Interviewer: The target is the DNA-directed RNA polymerase specialized sigma subunit sigma24 homolog from Eubacteriales, possibly just one domain of it.

Target sequence: MEDKELIYKIQHGNKELLEILIEKYYDDIYRFCYYKTGNSSLSYDLTQETFLKLIKYIGTYKHRGKFKSYLITISMNVCNTYFDENKVELEELDDNQTYKENDSNELSRIEQKNSIDKALKELPEKQKEVIILKYYEDLKIKDISKILDEKVPTIKSRLKQGIEKLSRYLGKEDF

Starting minibinder: MSRKERRLERAVAAYRREAKEAIARLKAEGDPDRAVRVFFEAMQGIPAMRARFDETGDPPPLPPPESWRRR

Designer: Every structure and binding effect here is predicted by computation, not measured.

Interviewer: The first candidate carries binder mutations K27R and P32S. What happens?

Designer: In helix 1, K27 hydrogen-bonds to the backbone of target S167; in helix 2, P32 rests against target I163. Predicted binding is reduced relative to the start. No reliable pose emerges, so the cause is unclear.

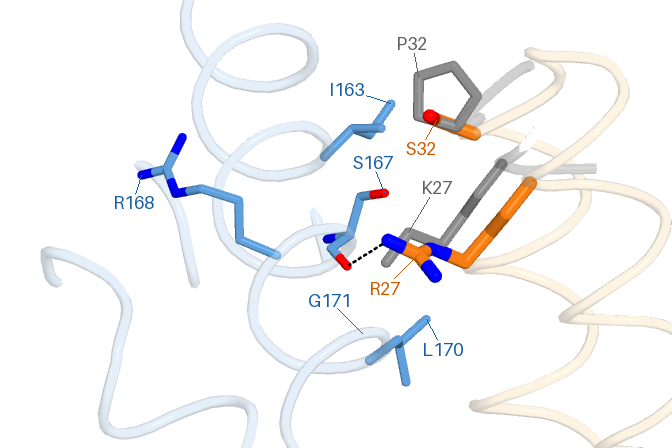
Binder mutations K27R and P32S near target I163 and S167, with old side chains gray, new ones orange and target residues blue. Here and below, any dashes link polar atoms that lie close in one sampled model; only those that persist from model to model count as bonds in the text.

Interviewer: What about K20Y, P32L and F39K?

Designer: Besides P32, these replace K20 in helix 1, which pairs with target D174 and touches F175, and F39 in helix 2, which lies against target I116, A119, L170 and F175. The calculation disfavors the candidate and cannot place it confidently. Burying lysine's charge in that hydrophobic patch is one plausible cost.

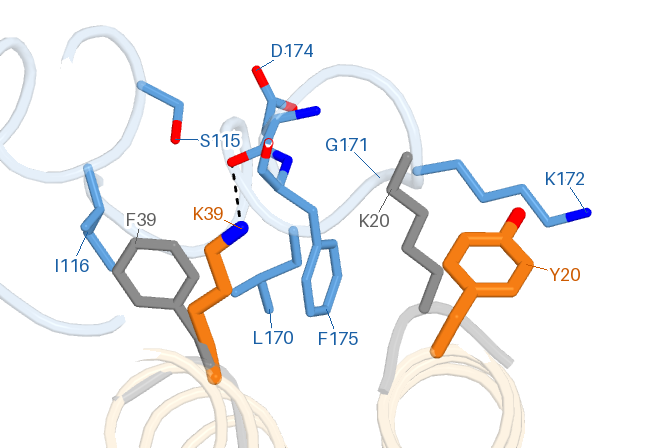
F39K and K20Y with target I116, L170, D174 and F175.

Interviewer: And F40M with Q44R?

Designer: Both are in helix 2. F40 nestles among target I116, I131, I132, Y135 and Y136, and Q44 touches Y136. The pair is expected to reduce affinity sharply. The pose is uncertain, though flexible methionine may replace a flat ring poorly.

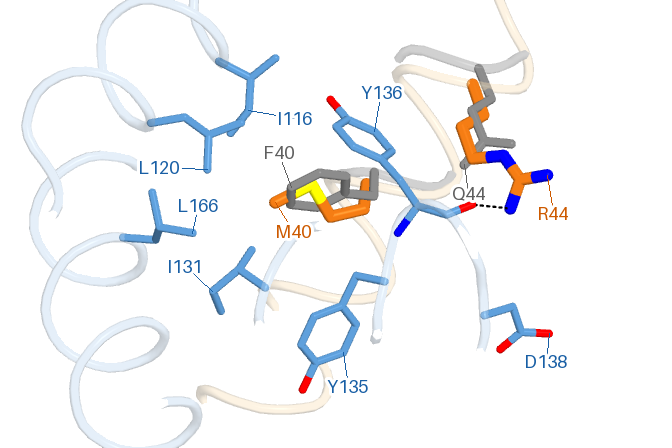
F40M and Q44R with target I131, Y135 and Y136.

Interviewer: How do K27R and P47S fare?

Designer: K27 has its bond to the target S167 backbone, and P47 in helix 2 meets target Q112. Predicted binding is improved, making this the running best. R27 keeps that bond, adds one to S167 itself and lies against target G171, while S47 only grazes target S108 and Q112. Arginine's broad hydrogen-bonding head may help, but the earlier K27R candidate lost, so P47S could matter too.

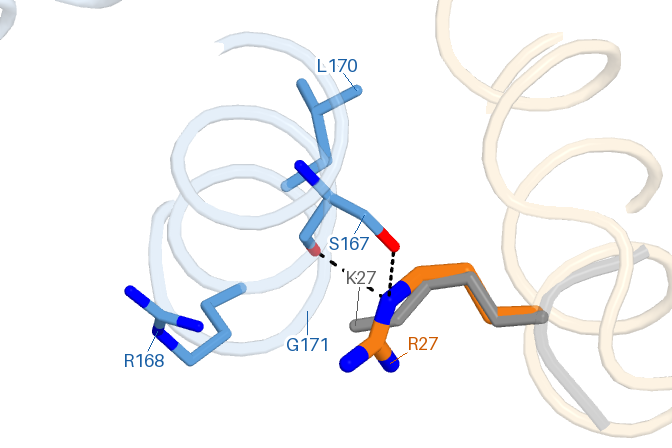
K27R with target S167 and G171.

Interviewer: From there, R16M and R50M?

Designer: R16 in helix 1 hydrogen-bonds to the backbone of target F175, and R50 in helix 2 forms a salt bridge with target E111. The mutations are predicted to destabilize the complex. The methionines still touch target F175 and S108, respectively, but both polar links vanish, as does binder M43's contact with F175. Those losses may add up.

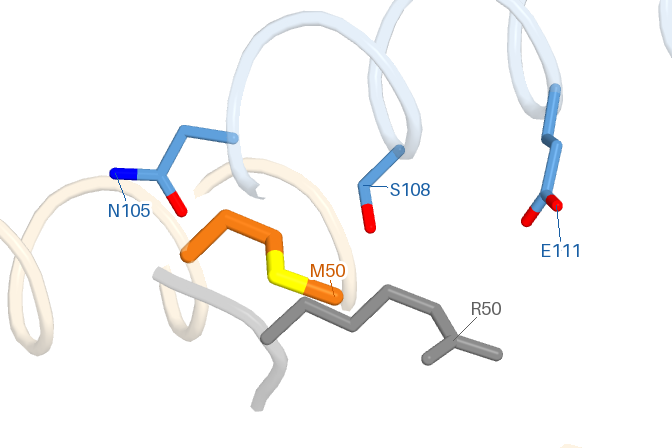
R50M with target S108 and E111.

Interviewer: What of K20R and R50L?

Designer: K20 and R50 form salt bridges with target D174 and E111, respectively. Predicted binding is essentially unchanged, and the running best stays. Both bridges go, but R20 still bonds to the target F175 backbone, L50 meets target S108 and R109, and binder A19 and M43 gain contacts. New packing may offset the lost charge pairs.

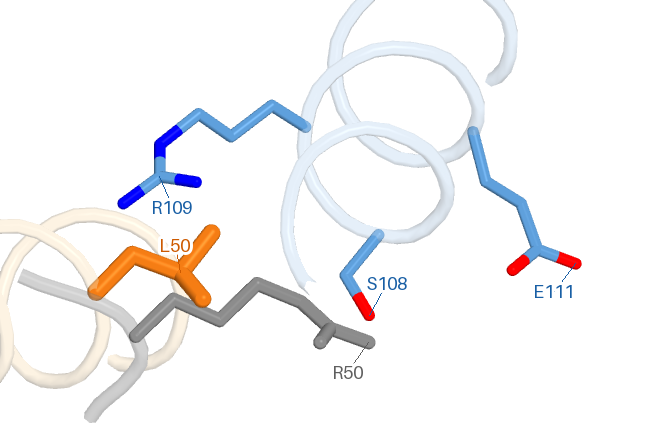
R50L with target S108, R109 and E111.

Interviewer: Suppose we take I23V, D33V and D54R.

Designer: I23 in helix 1 touches target L170 and F175. In helix 2, D33 hydrogen-bonds to target Y135, and D54 brushes target N105. The calculation strongly disfavors this set and finds no dependable arrangement. Valine shortens the reach at 23 and cannot hydrogen-bond through its side chain at 33; either might hurt.

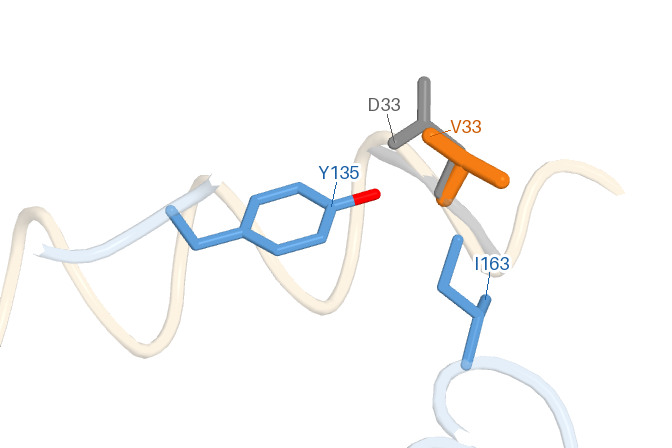
D33V, overlaid on the earlier design's pose, with target Y135 and I163.

Interviewer: And R16E, K20H and R27L?

Designer: These helix 1 residues hydrogen-bond to the target, R16 and K20 at F175 and R27 at S167. Predicted binding is greatly reduced, with the placement unresolved. Losing positive charge near target D174, along with R27's bonding groups, could explain it.

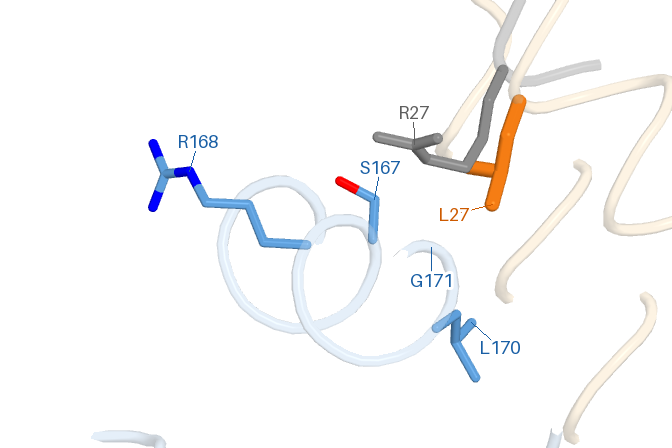
R27L with target S167, L170 and G171.

Interviewer: What do K20F, A35F and R37M do?

Designer: K20 engages target D174 and F175. In helix 2, A35 skims target L170, and R37 leans on target Y135 near the like-charged K134. Together they are expected to reduce affinity substantially. No trustworthy pose results, but the added rings may crowd the interface.

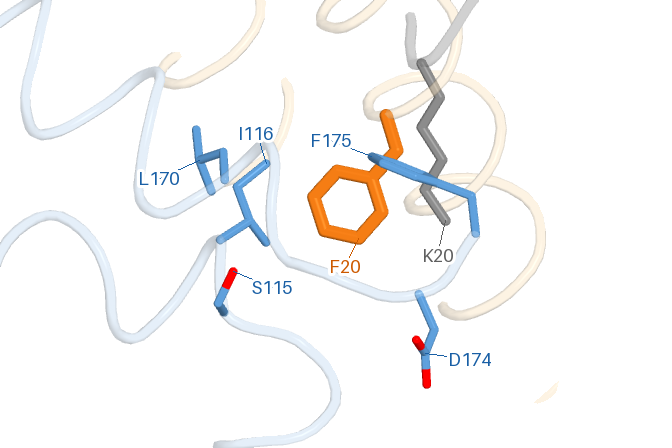
K20F with target L170, D174 and F175.

Interviewer: How about F40L and Q44L?

Designer: F40 contacts target I131, Y135 and Y136, while Q44 hydrogen-bonds to the Y136 backbone. The complex is predicted to be strongly destabilized, and its geometry is uncertain. Leucine offers neither a ring nor a polar tip, so hydrophobicity alone may be insufficient here.

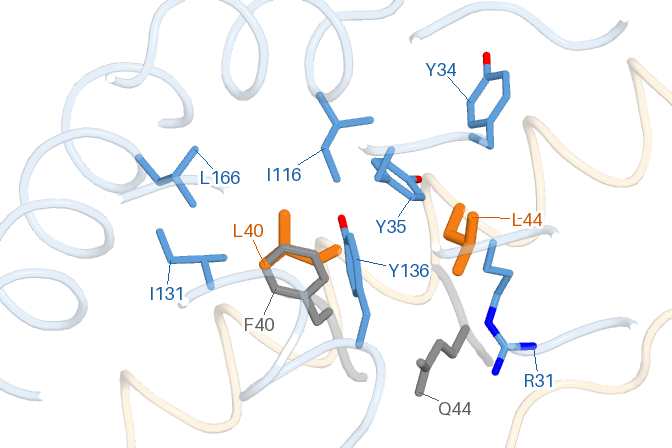
F40L and Q44L with target I131 and Y136.

Interviewer: Consider K20F, F39M and Q44R.

Designer: K20 pairs with target D174, F39 covers the patch around target I116, and Q44 holds target Y136. Predicted binding is much reduced. The binder shifts: F20 moves to target L170 and G171, M39 moves to target L166 and S167, and R44 finds no lasting partner. Binder R27 also loses its bonds to S167. The original side chains probably help keep the helices in register.

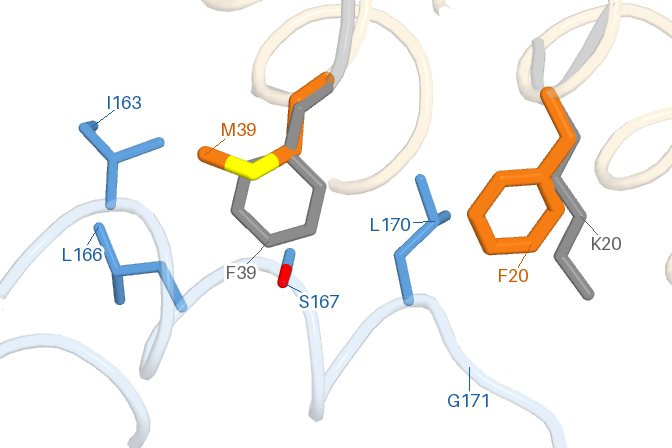
F39M and K20F, with the old binder overlaid on the new pose, beside target L166, S167, L170 and G171.

Interviewer: And K20G, D33E and Q44P?

Designer: The original residues hydrogen-bond to target F175, Y135 and Y136, respectively. This candidate is heavily disfavored by the calculation, with no convincing pose. Glycine and proline both tend to weaken helices, so the binder's fold may suffer.

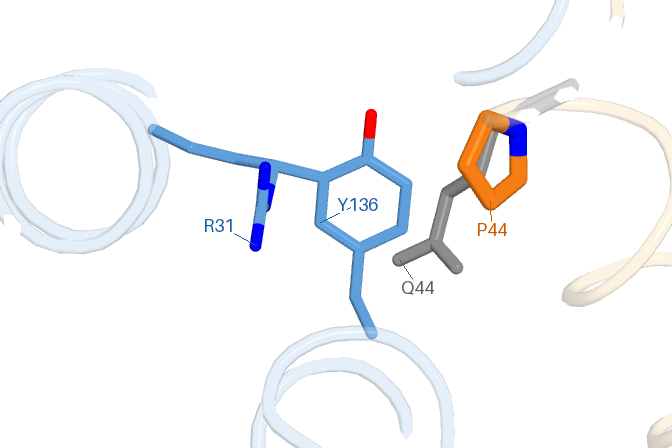
Q44P, overlaid on the earlier design's pose, with target R31 and Y136.

Interviewer: What about R27K, D33E and M43Q?

Designer: R27 bonds to target S167, D33 to target Y135, and M43 in helix 2 sits against target I116 and F175. The trio is expected to reduce affinity. K27 keeps only the backbone bond, E33 trades Y135 for target I163, and Q43 merely brushes target N114. Polar glutamine may suit that hydrophobic surface poorly, though the blame cannot be divided.

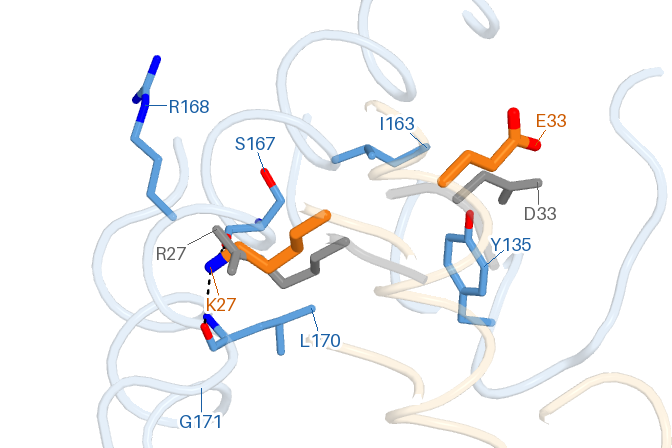
R27K and D33E with target Y135, I163 and S167.

Interviewer: And Q44K alone?

Designer: Q44 touches target Y136 and hydrogen-bonds to its backbone. Predicted binding is improved, so K44 joins the running best. Lysine makes the same contacts, which leaves the gain unexplained. Its charge may complement nearby target E137 and D138, although arginine here appears only in losing combinations.

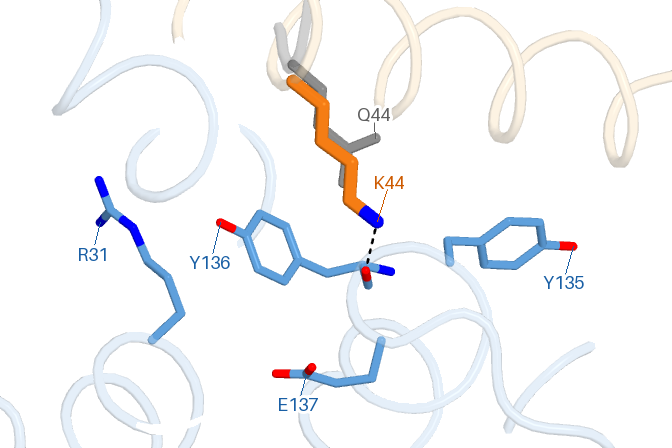
Q44K with target Y135, Y136 and E137.

Interviewer: What does F53E do?

Designer: F53 in helix 2 has no persistent target contact. The mutation is predicted to destabilize the complex severely. E53 has no partner either, but the binder shifts, and its I23, F39 and M43 lose target L170, A119 and I116, respectively. The ring may support the binder's own structure.

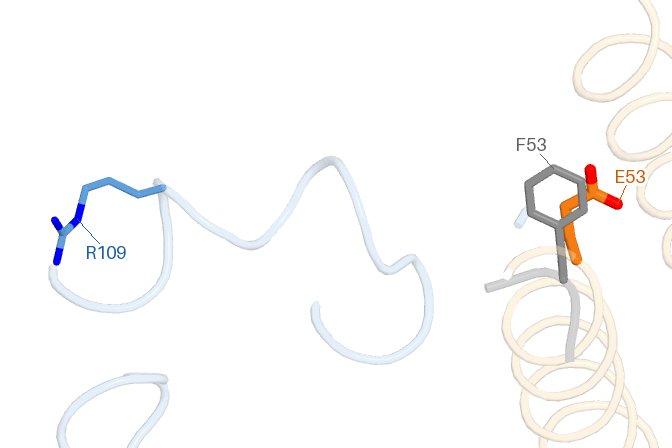
F53E with target R109.

Interviewer: And Y15F?

Designer: Y15 in helix 1 makes no steady contact with the target. Predicted binding is about the same, and Y15 stays. F15 is similarly uninvolved, suggesting that the hydroxyl matters little.

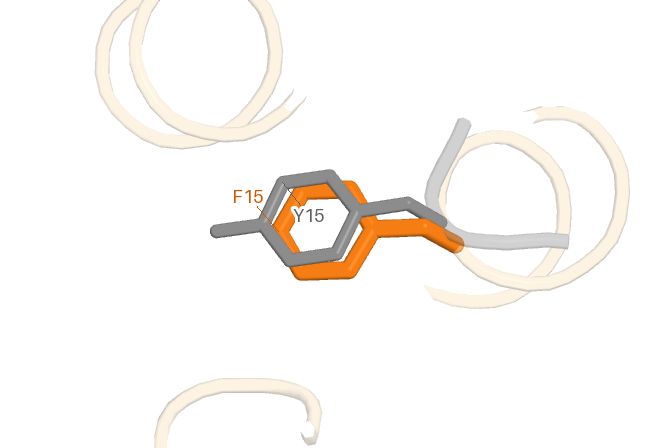
Y15F, with no target residue close enough to draw.

Interviewer: How does F39H fare?

Designer: F39 lies against target I116, A119, L170 and F175. Histidine is expected to reduce affinity greatly. It loses A119, the pose shifts, and binder K20 and I23 lose packing against target F175 and L170. A smaller, more polar ring probably fits this hydrophobic patch poorly.

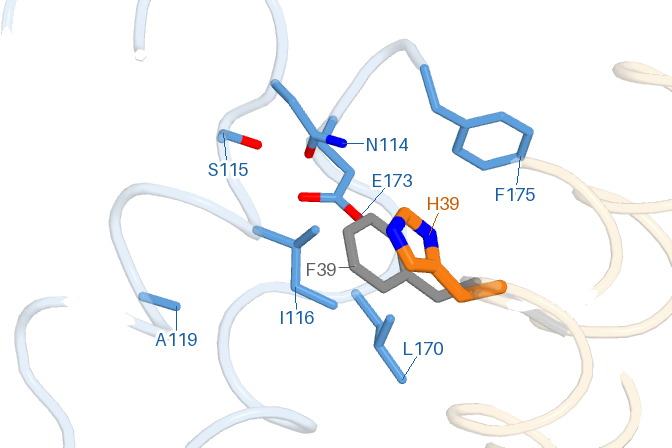
F39H with target I116, A119, L170 and F175.

Interviewer: What about P32S, D33E and P60S?

Designer: P32 touches target I163, D33 bonds to target Y135, and P60, in a loop, has no stable target contact. The calculation favors this candidate, which becomes the running best. S32 hydrogen-bonds to target S167, while the longer E33 keeps the Y135 bond and reaches I163. Binder R27 gains target L170, and S60 remains uninvolved. S32 and E33 may complement each other, but each also appears in losing candidates, and none of these mutations is isolated.

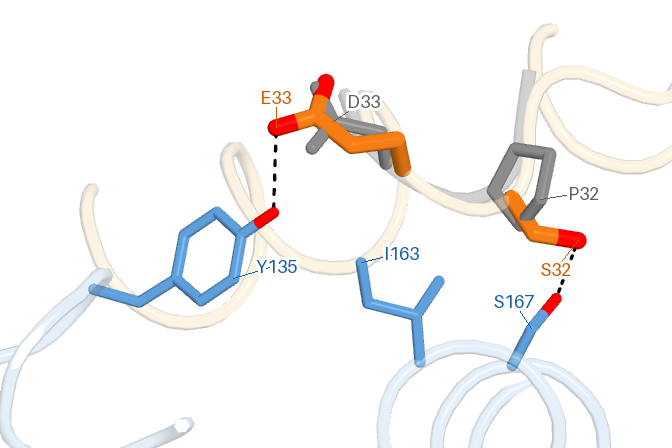
D33E and P32S with target Y135, I163 and S167.

Interviewer: Which design comes out best overall?

Designer: That one, carrying K27R, P32S, D33E, Q44K, P47S and P60S. Its predicted binding is greatly improved over the start, and its modelled interface is confident.

Final sequence: MSRKERRLERAVAAYRREAKEAIARLRAEGDSERAVRVFFEAMKGISAMRARFDETGDPSPLPPPESWRRR

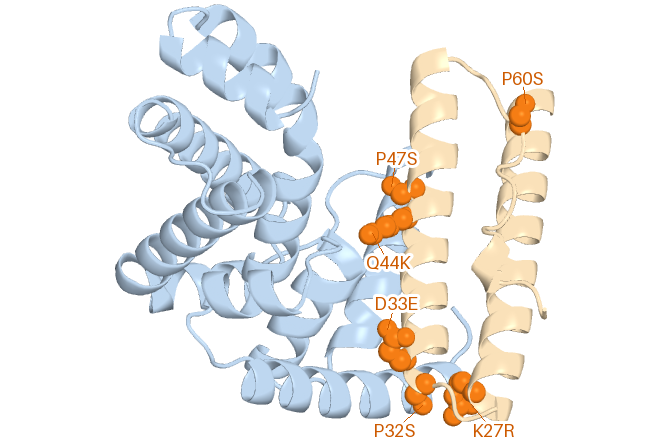
The final complex, with the target pale blue, the binder pale orange and side chains that differ from the start as orange spheres.

Interviewer: So what does this target want from a binder?

Designer: The predictions favor a hydrophobic center. Binder F39 covers target I116, A119, L170 and F175, flanked by binder I23 and M43, while binder V36 and F40 meet the surface around target Y135. The evidence for phenylalanine is clearest at 39; position 40 changes only in combinations.

Around that center, they favor long, positive side chains: binder K20 by target D174 and F175, R27 at target S167, and K44, which in the final model bonds to the target Y135 and Y136 backbones and forms a salt bridge with D138. Binder S32 and E33 supply hydrogen bonds to target S167 and Y135, though their value seems to depend on context.

The calculations argue against polar residues in the center, swapping the rim's hydrogen-bonding groups wholesale for hydrophobic ones, and probably helix breakers at 20 and 44. They also favor keeping binder F53, even though it has no steady contact with the target.